# Editing a nanobody against a Pseudomonas DUF7716 protein

The target is a DUF7716 domain-containing protein from Pseudomonas, and the sequence shown may be a single domain of it. The site is strongly acidic, with aspartates and glutamates surrounding a small group of aliphatic and aromatic side chains. The binder is a nanobody of 124 residues.

Target sequence: MLMSKINTKESTTIASVIEAVQSGSVNIDDLCVYAEEDVDDISLELICYLDEYPTVSGDIEVFSDFVVSNNLELVYYGQQFKDVVINVLSQKKSASLEEVLSALNYYLENDDFLEVN

Starting nanobody: QVQLQESGGGLVQTGGSLRLSCKASGRTRRLKIMAWSRQAPGKQREFVASIDLKDGSTYYSGSVKGRFTVSRDNAKETVYLQMNDLKPEDSAVYYCAALKFYYSLSENSRNVYWGRGTQVTVSS

Computed backbone of the complex, before any changes:
Amino acid sequence: MLMSKINTKESTTIASVIEAVQSGSVNIDDLCVYAEEDVDDISLELICYLDEYPTVSGDIEVFSDFVVSNNLELVYYGQQFKDVVINVLSQKKSASLEEVLSALNYYLENDDFLEVN
Amino acid sequence: QVQLQESGGGLVQTGGSLRLSCKASGRTRRLKIMAWSRQAPGKQREFVASIDLKDGSTYYSGSVKGRFTVSRDNAKETVYLQMNDLKPEDSAVYYCAALKFYYSLSENSRNVYWGRGTQVTVSS
């Protein structure tokens, strides 16, 4: 089965990122999820970008030229995104995109993993 | 889009007290930490105190520990800085900051929201 590839610095959706993490076709550990606007919750249709973590110089976070030039907002750290996806799948192998999304938003609010039935 | 408004600054004598307030408004639901920093003329901005909005844990710089207390009123989305036993070296513009992520404060971080600051002046 041919899966869509996710390239850094190219527009995609949260749904596509979830699918790529589930299938293992992208390793998001060293990447962050950015969007064009600050949001309280992410949605499956949210346009987003994968790019590098900010570097830390002293106590200053320095974002990539791509993030700064495009005025992108950090919405998720990749390691946390992957941890949530893996956690949901460890509870329910057949979890829907909506169930994974619910867990991702739960984690953003609670710093904790959602229990999935 | 978080807006922070500081208040309570002013002129006070050495040994005196002031209470600063910072009210957060806008998209505040994802905020994790609120903090105070300060900047004296010709110096770099420095951390003063912070409070974790989830569990109430507080942290202080060594220069203010024991004299300053940070607290919160979550119902009003307000954080306070009680400053006691003030010294001339505490004179600075005090800035409120709010964070959506548990990382270091910086002037250039896009993950940190800053207020406009309030002046504190401690006279001899």

All structures and binding effects described here are computed predictions, not experimental measurements. Residues are numbered sequentially along each chain, without an antibody numbering scheme.

In the starting model, the binder's CDR1 directs Arg27, Arg29, Arg30 and Lys32 at target Asp40, Asp41, Glu109 and Asp111. Its CDR3 spreads across target Glu61, Phe63, Glu73, Leu74 and Tyr77. Each mutant is made from, and compared with, the best design so far, called the parent. Edits always refer to the binder.

## Lys54 to Asn, Tyr102 to Val and Ser104 to Arg

This mutant ranks lower than the starting design, which remains the parent. Binder Lys54 in CDR2 hydrogen-bonds to the backbone of target Asn110, Tyr102 in CDR3 packs against target Asp111, and Ser104 has no lasting partner. The mutant cannot be placed reliably on the target. Shortening two contacting side chains may be responsible, but no single edit can be blamed.

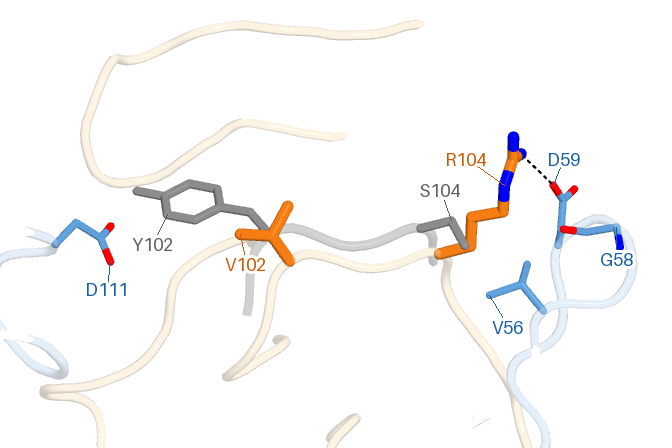
Ser104 to Arg and Tyr102 to Val with target Val56, Gly58, Asp59 and Asp111, showing old side chains in gray, new ones in orange and target residues in blue. In every panel, a dashed line is a polar contact in that particular model; the text follows the consensus of the predictions, so the two can differ.

## Asp52 to Ile

Replacing Asp52 with Ile is predicted to be advantageous, and this mutant becomes the parent. Neither side chain at this CDR2 position makes steady contact with the target. Elsewhere, binder Arg27 gains packing against target Asp40 and Tyr102 a hydrogen bond to target Asp111, while Arg110 loses its salt bridge to target Glu73. The benefit is presumably indirect, perhaps from removing a negative charge from a binder that faces an acidic surface.

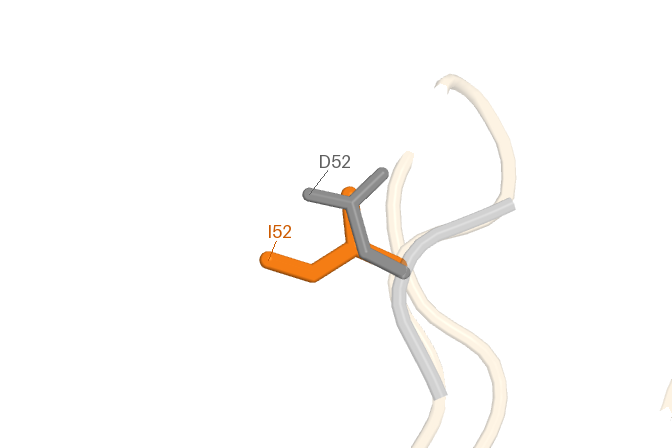
Asp52 to Ile, with no target residue near enough to be drawn.

## Ser104 to Leu

Ser104 to Leu is predicted to be tolerated, with about the same rank, and is not kept. The serine only grazes target Glu61, whereas the leucine packs against target Asp59. Binder Tyr103 gains contact with target Glu61, but Arg27 loses a hydrogen bond to the target Asp38 backbone and Arg110 leaves target Phe63. These gains and losses may cancel.

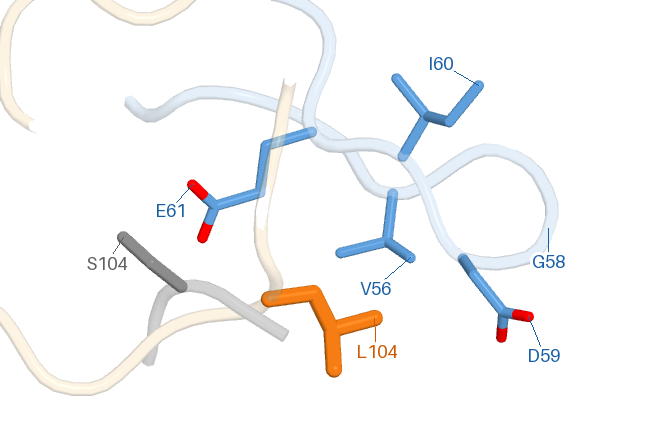
Ser104 to Leu beside target Val56, Asp59, Ile60 and Glu61.

## Phe101 to His

Phe101 to His is expected to reduce affinity sharply, so the parent stays. In the parent, this CDR3 phenylalanine lies against the hydrophobic patch of target Leu74, Val75 and Tyr77. With histidine, no trustworthy complex emerges. In this version of the loop, the smaller, more polar ring apparently cannot replace that packing.

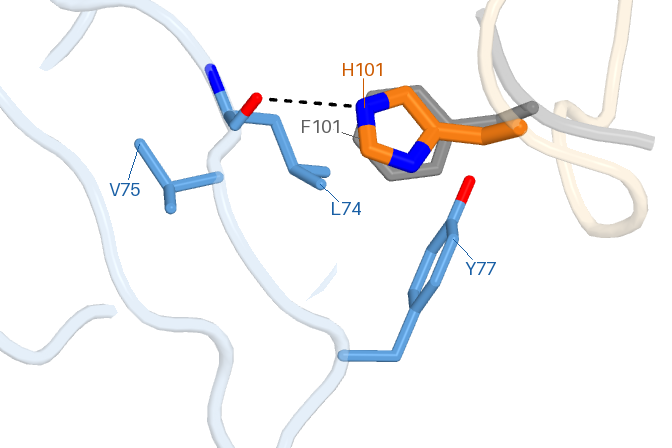
Phe101 to His with target Leu74, Val75 and Tyr77.

## Phe101 to Asp, Ser104 to Asn and Ser109 to Ala

The predicted effect of these edits is strongly negative, and they are dropped. The binding arrangement becomes uncertain. Aspartate puts a negative charge where a ring covered target Leu74, Val75 and Tyr77, and alanine removes the hydroxyl with which binder Ser109 bonded to target Glu61. Either could be costly, and the exchange at the barely engaged position 104 cannot be judged separately.

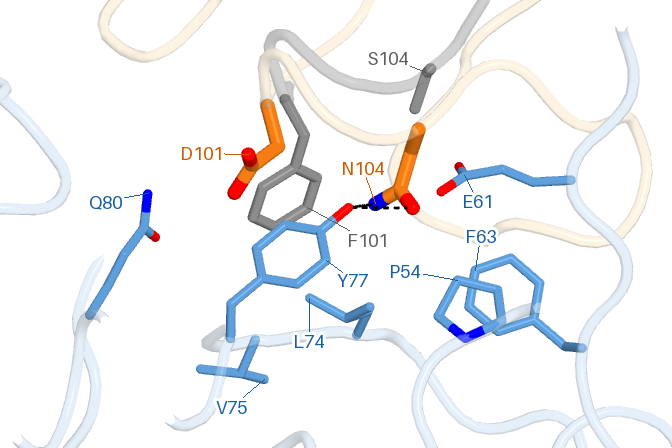
Phe101 to Asp and Ser104 to Asn near target Glu61, Phe63, Leu74, Val75 and Tyr77.

## Tyr103 to Gly

With Tyr103 changed to Gly, the mutant ranks far lower and is set aside. The parent's tyrosine packs against target Tyr77, and the glycine mutant has no dependable placement. Removing the ring and loosening the backbone plausibly unsettles CDR3 when nothing else in the loop compensates.

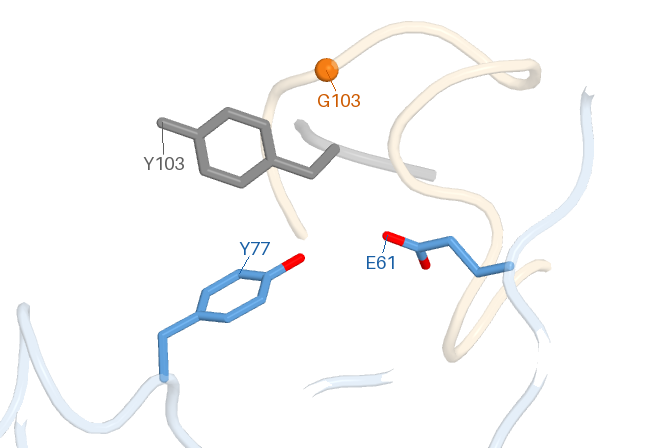
Tyr103 to Gly beside target Glu61 and Tyr77.

## Tyr103 to Gly, Ser104 to Leu and Ser109 to Met

Together these edits are expected to enhance affinity, and all are carried forward. Binder Gly103 only brushes target Glu61 and Tyr77. Leu104 now packs against target Val56, Ile60 and Glu61, and its backbone hydrogen-bonds to that glutamate. Met109 gives up the serine's bond to target Glu61 to lie against target Phe63, and Arg110 recovers its salt bridge to target Glu73.

Alone, the glycine is predicted to be very harmful and the leucine neutral. Glycine may give the loop the freedom to seat leucine among hydrophobic neighbors, although methionine could also contribute.

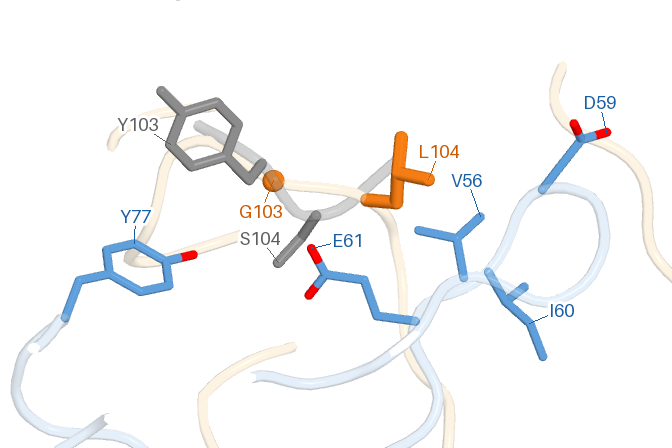
Ser104 to Leu and Tyr103 to Gly with target Val56, Asp59, Ile60, Glu61 and Tyr77.

## Phe101 to His and Val112 to Thr

This pair is predicted to be highly advantageous and gives the new parent. Binder His101 loses contact with target Val75, but still packs against target Leu74 and Tyr77 and adds a hydrogen bond to target Glu61. Position 112 has no steady partner before or after.

Binder Gln1 gains a hydrogen bond to target Asp38, Lys100 a salt bridge to target Glu73, and Tyr102 a backbone bond to target Tyr77. Binder Lys32, Lys100 and Tyr113 lose hydrogen bonds elsewhere. Histidine alone fared very poorly in the earlier parent, so its fit here probably depends on the remodelled loop, on Thr112, or on both.

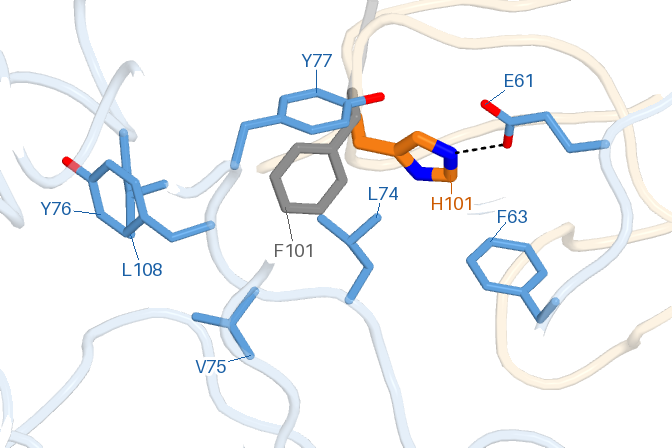
Phe101 to His among target Glu61, Phe63, Leu74, Val75 and Tyr77.

## Tyr102 to Arg and Ser106 to Tyr

These CDR3 edits are predicted to be very damaging and are not retained. In the parent, Tyr102 both packs against and hydrogen-bonds to target Asp111. Ser106 sits against target Glu61 and Phe63, bonding to the glutamate's backbone. The mutant has no convincing docked structure. Arginine might seem to suit an aspartate, but it may lose the ring's fit, or tyrosine may crowd the serine's space.

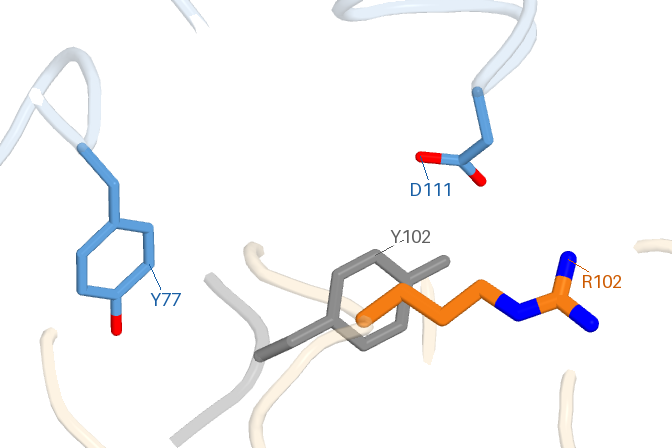
Tyr102 to Arg with target Tyr77 and Asp111.

## Arg27 to Phe and Ser106 to Lys

This mutant ranks much lower, leaving the parent in place, and its position on the target is unresolved. Phenylalanine cannot reproduce the salt bridges from binder Arg27 to target Asp38 and Asp40. Lysine restores a positive charge elsewhere, but may be too long for the place Ser106 occupies beside target Glu61 and Phe63. The two effects cannot be separated.

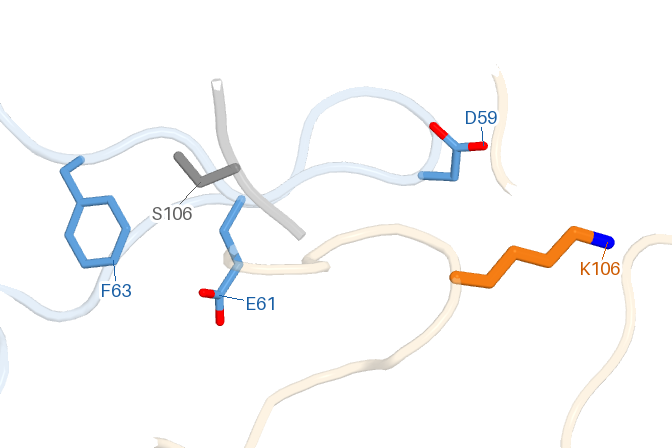
Ser106 to Lys, laid onto the parent's pose, with target Asp59, Glu61 and Phe63.

## Arg29 to Asp

Arg29 to Asp is predicted to be severely harmful and is discarded. This CDR1 arginine forms salt bridges with target Asp41 and Glu109, and without it no reliable complex is obtained. The likely cause is the charge reversal, which turns attraction to these carboxylates into repulsion.

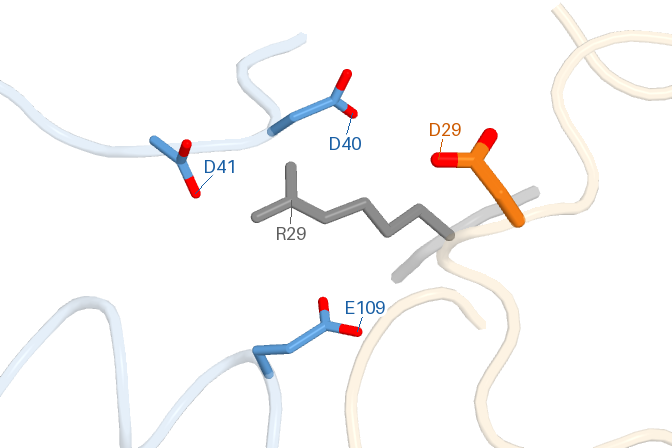
Arg29 to Asp facing target Asp40, Asp41 and Glu109.

## Arg30 to Leu and Leu105 to Asn

A large drop in affinity is expected from this pair, and the parent is unchanged. Binder Arg30 pairs with target Asp41 and Glu109, hydrogen-bonds to the target Asp40 backbone and packs against target Leu108. Binder Leu105 bonds to target Glu61 through their backbones. The mutant cannot be docked with confidence. Losing arginine's charge and reach is the more obvious explanation, though it is not tested alone.

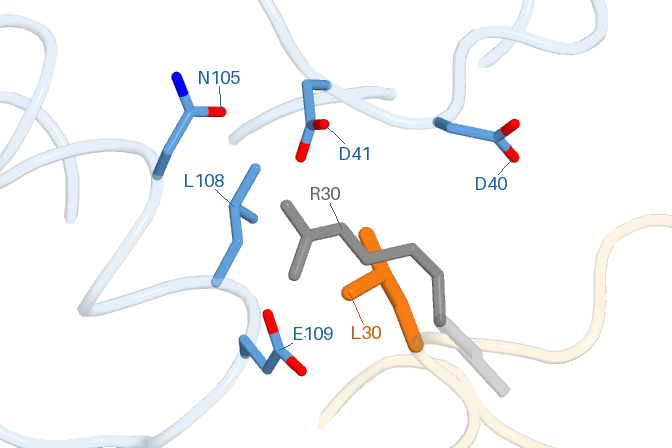
Arg30 to Leu with target Asp40, Asp41, Asn105, Leu108 and Glu109.

## Lys32 to Arg, Leu105 to Tyr and Tyr113 to Asn

The predicted effect is strongly negative, so none of these edits is kept. Binder Arg32 preserves the salt bridge to target Asp111 and adds a bond to the target Glu109 backbone. Tyr105 keeps the backbone bond to target Glu61 and adds packing on target Ile60. Position 113 only skims target Asp38 either way.

These local contacts do not explain the decline. It may relate to binder Gln1 and Arg27 losing their bonds to target Asp38.

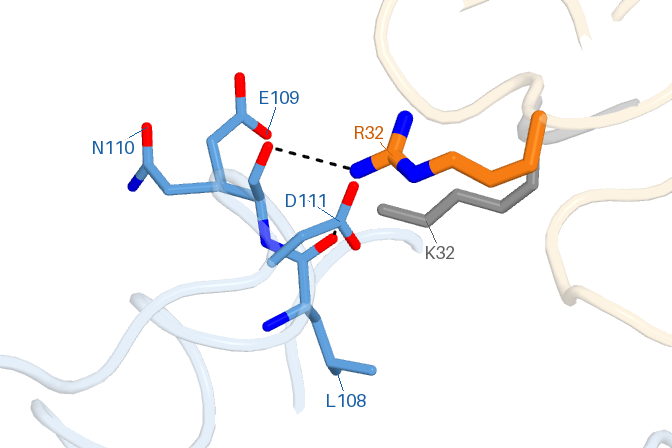
Lys32 to Arg beside target Leu108, Glu109, Asn110 and Asp111.

## His101 to Phe and Leu104 to Ser

Restoring these starting residues is predicted to be very harmful, and the parent stands. Phenylalanine regains target Val75 but cannot hydrogen-bond to target Glu61. Serine still touches target Ile60 and Glu61, yet loses target Val56 and the backbone hydrogen bond. Salt bridges from binder Arg27 to target Asp38 and from Lys100 to target Glu73 also disappear. Since Thr112 remains, the result suggests that His101, Leu104 or both matter in this loop.

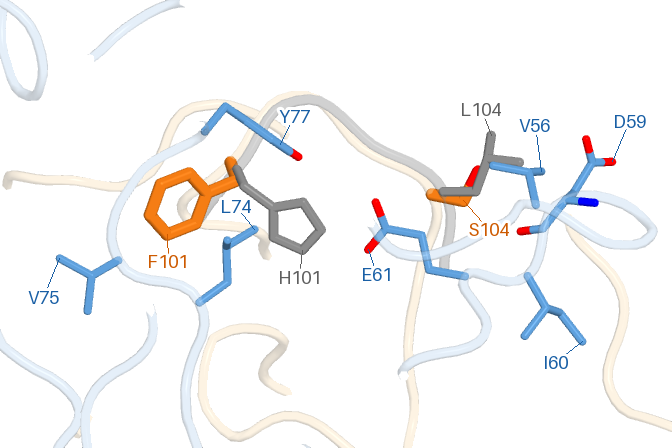
His101 to Phe and Leu104 to Ser with target Val56, Ile60, Glu61, Leu74, Val75 and Tyr77.

## Asn111 to Val

With Val in place of Asn111, the mutant ranks far below the parent and is dropped. The asparagine packs against target Phe63 and Glu73 and hydrogen-bonds to the backbone of target Leu72 and Leu74. Valine holds no steady contact, and the binder shifts on the target. A polar amide apparently suits this exposed backbone, which a branched hydrocarbon side chain cannot hydrogen-bond to.

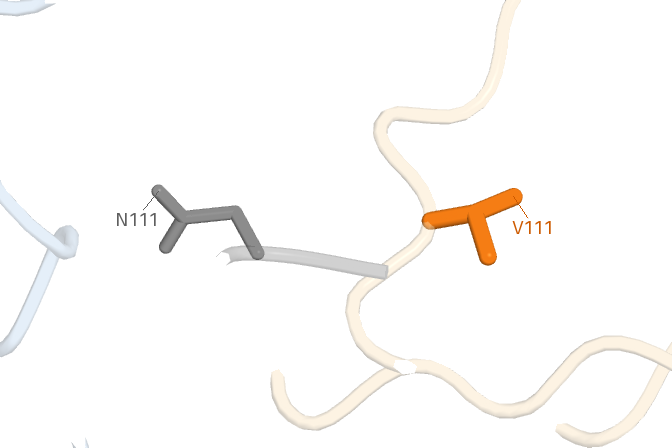
Asn111 to Val, with the old binder laid onto the new pose and no target residue close enough to be drawn.

## Gly103 to Arg and Leu105 to Phe

These edits are expected to reduce affinity greatly and are not adopted. Binder Arg103 forms a salt bridge with target Glu61, which glycine barely reached. However, Phe105 loses the backbone bond to that glutamate and only grazes target Asp59, while Arg27 and Lys100 lose salt bridges to target Asp38 and Glu73, respectively. The new charge pair may come at the expense of the loop's seating.

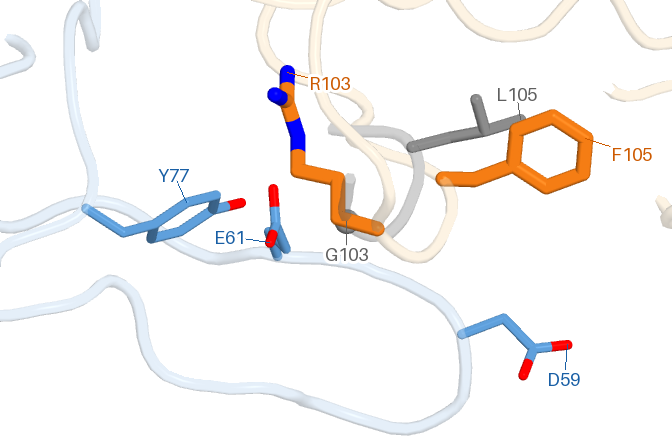
Gly103 to Arg and Leu105 to Phe with target Asp59, Glu61 and Tyr77.

## Gly103 to Arg and Tyr113 to Asn

This combination is predicted to be strongly damaging, and the parent is retained. Binder Arg103 again pairs with target Glu61 and here also packs against target Phe63. His101 loses its bond to that glutamate and instead engages target Val75 and the Leu74 backbone. Asn113 lacks even the tyrosine's faint contact with target Asp38. Arginine may displace histidine from Glu61, although neither Arg103 mutant isolates that edit.

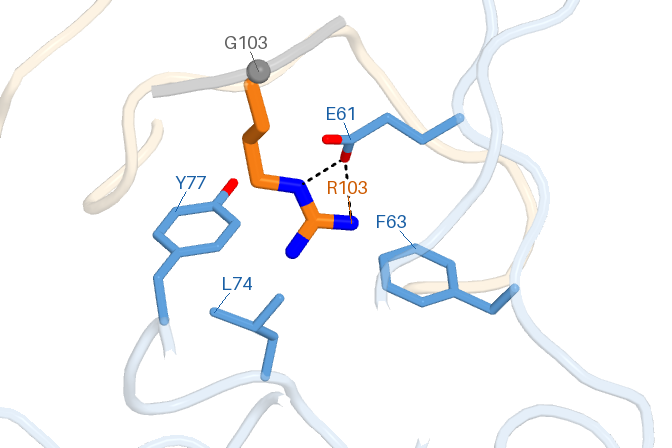
Gly103 to Arg among target Glu61, Phe63, Leu74 and Tyr77.

## Tyr102 to Phe and Arg110 to Pro

The mutant carrying these edits ranks far lower and is not kept. Binder Phe102 retains packing on target Asp111 and the backbone bond to target Tyr77, but lacks the hydroxyl that bonded to the aspartate. Pro110 packs against target Phe63 and Val67 and bonds to the target Leu74 backbone. It gives up arginine's salt bridge to target Glu73 and its bonds to the backbone of target Glu36 and Asn71. The added packing seemingly fails to repay the polar losses.

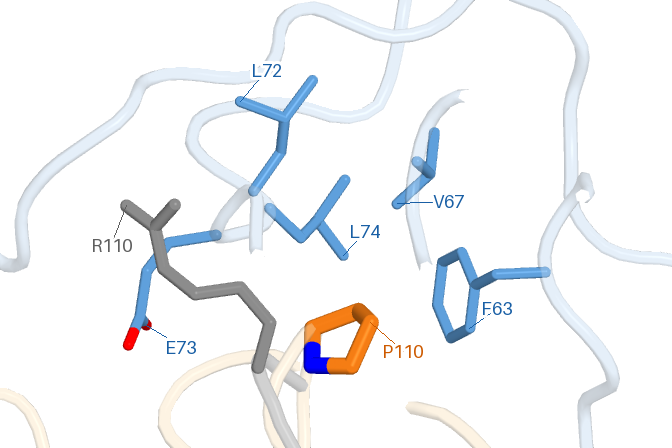
Arg110 to Pro, with the old binder laid onto the new pose, beside target Phe63, Val67, Leu72, Glu73 and Leu74.

## The final design and what the target favors

The best design carries Asp52 to Ile, Phe101 to His, Tyr103 to Gly, Ser104 to Leu, Ser109 to Met and Val112 to Thr. It ranks far higher than the starting nanobody, and its interface is predicted with confidence.

Final nanobody: QVQLQESGGGLVQTGGSLRLSCKASGRTRRLKIMAWSRQAPGKQREFVASIILKDGSTYYSGSVKGRFTVSRDNAKETVYLQMNDLKPEDSAVYYCAALKHYGLLSENMRNTYWGRGTQVTVSS

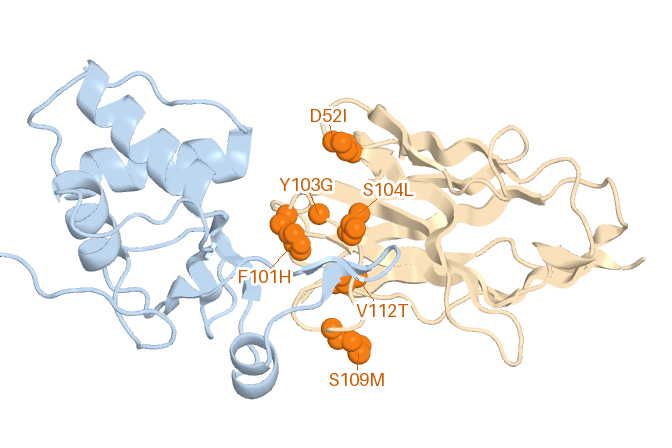
The final complex, with the target in pale blue, the binder in pale orange and side chains that differ from the start as orange spheres.

The predictions favor long, positively charged side chains at binder positions 27, 29, 30 and 32, facing target Asp38, Asp40, Asp41, Glu109 and Asp111. Binder Lys54, Lys100 and Arg110 extend this pairing to target Asp111, Asp38 and Glu73.

In CDR3, they favor a mixture of packing and hydrogen bonding. With a flexible Gly103, binder Leu104 reaches target Val56 and Ile60, and His101 covers target Leu74 and Tyr77 while bonding to target Glu61. Binder Tyr102 offers a ring and a hydroxyl to target Asp111, the Leu105 backbone and a small Ser106 hold target Glu61, and Asn111 supplies an amide to the backbone of target Leu72 and Leu74.

The predictions argue against reversing the charge at binder position 29 or making position 111 hydrophobic. Less conclusively, because other edits accompany them, they disfavor removing the other contacting arginines, enlarging position 106 or placing arginine at 103. An extra salt bridge does not ensure a predicted gain, and His101 and Gly103 are favored only together with the CDR3 edits around them.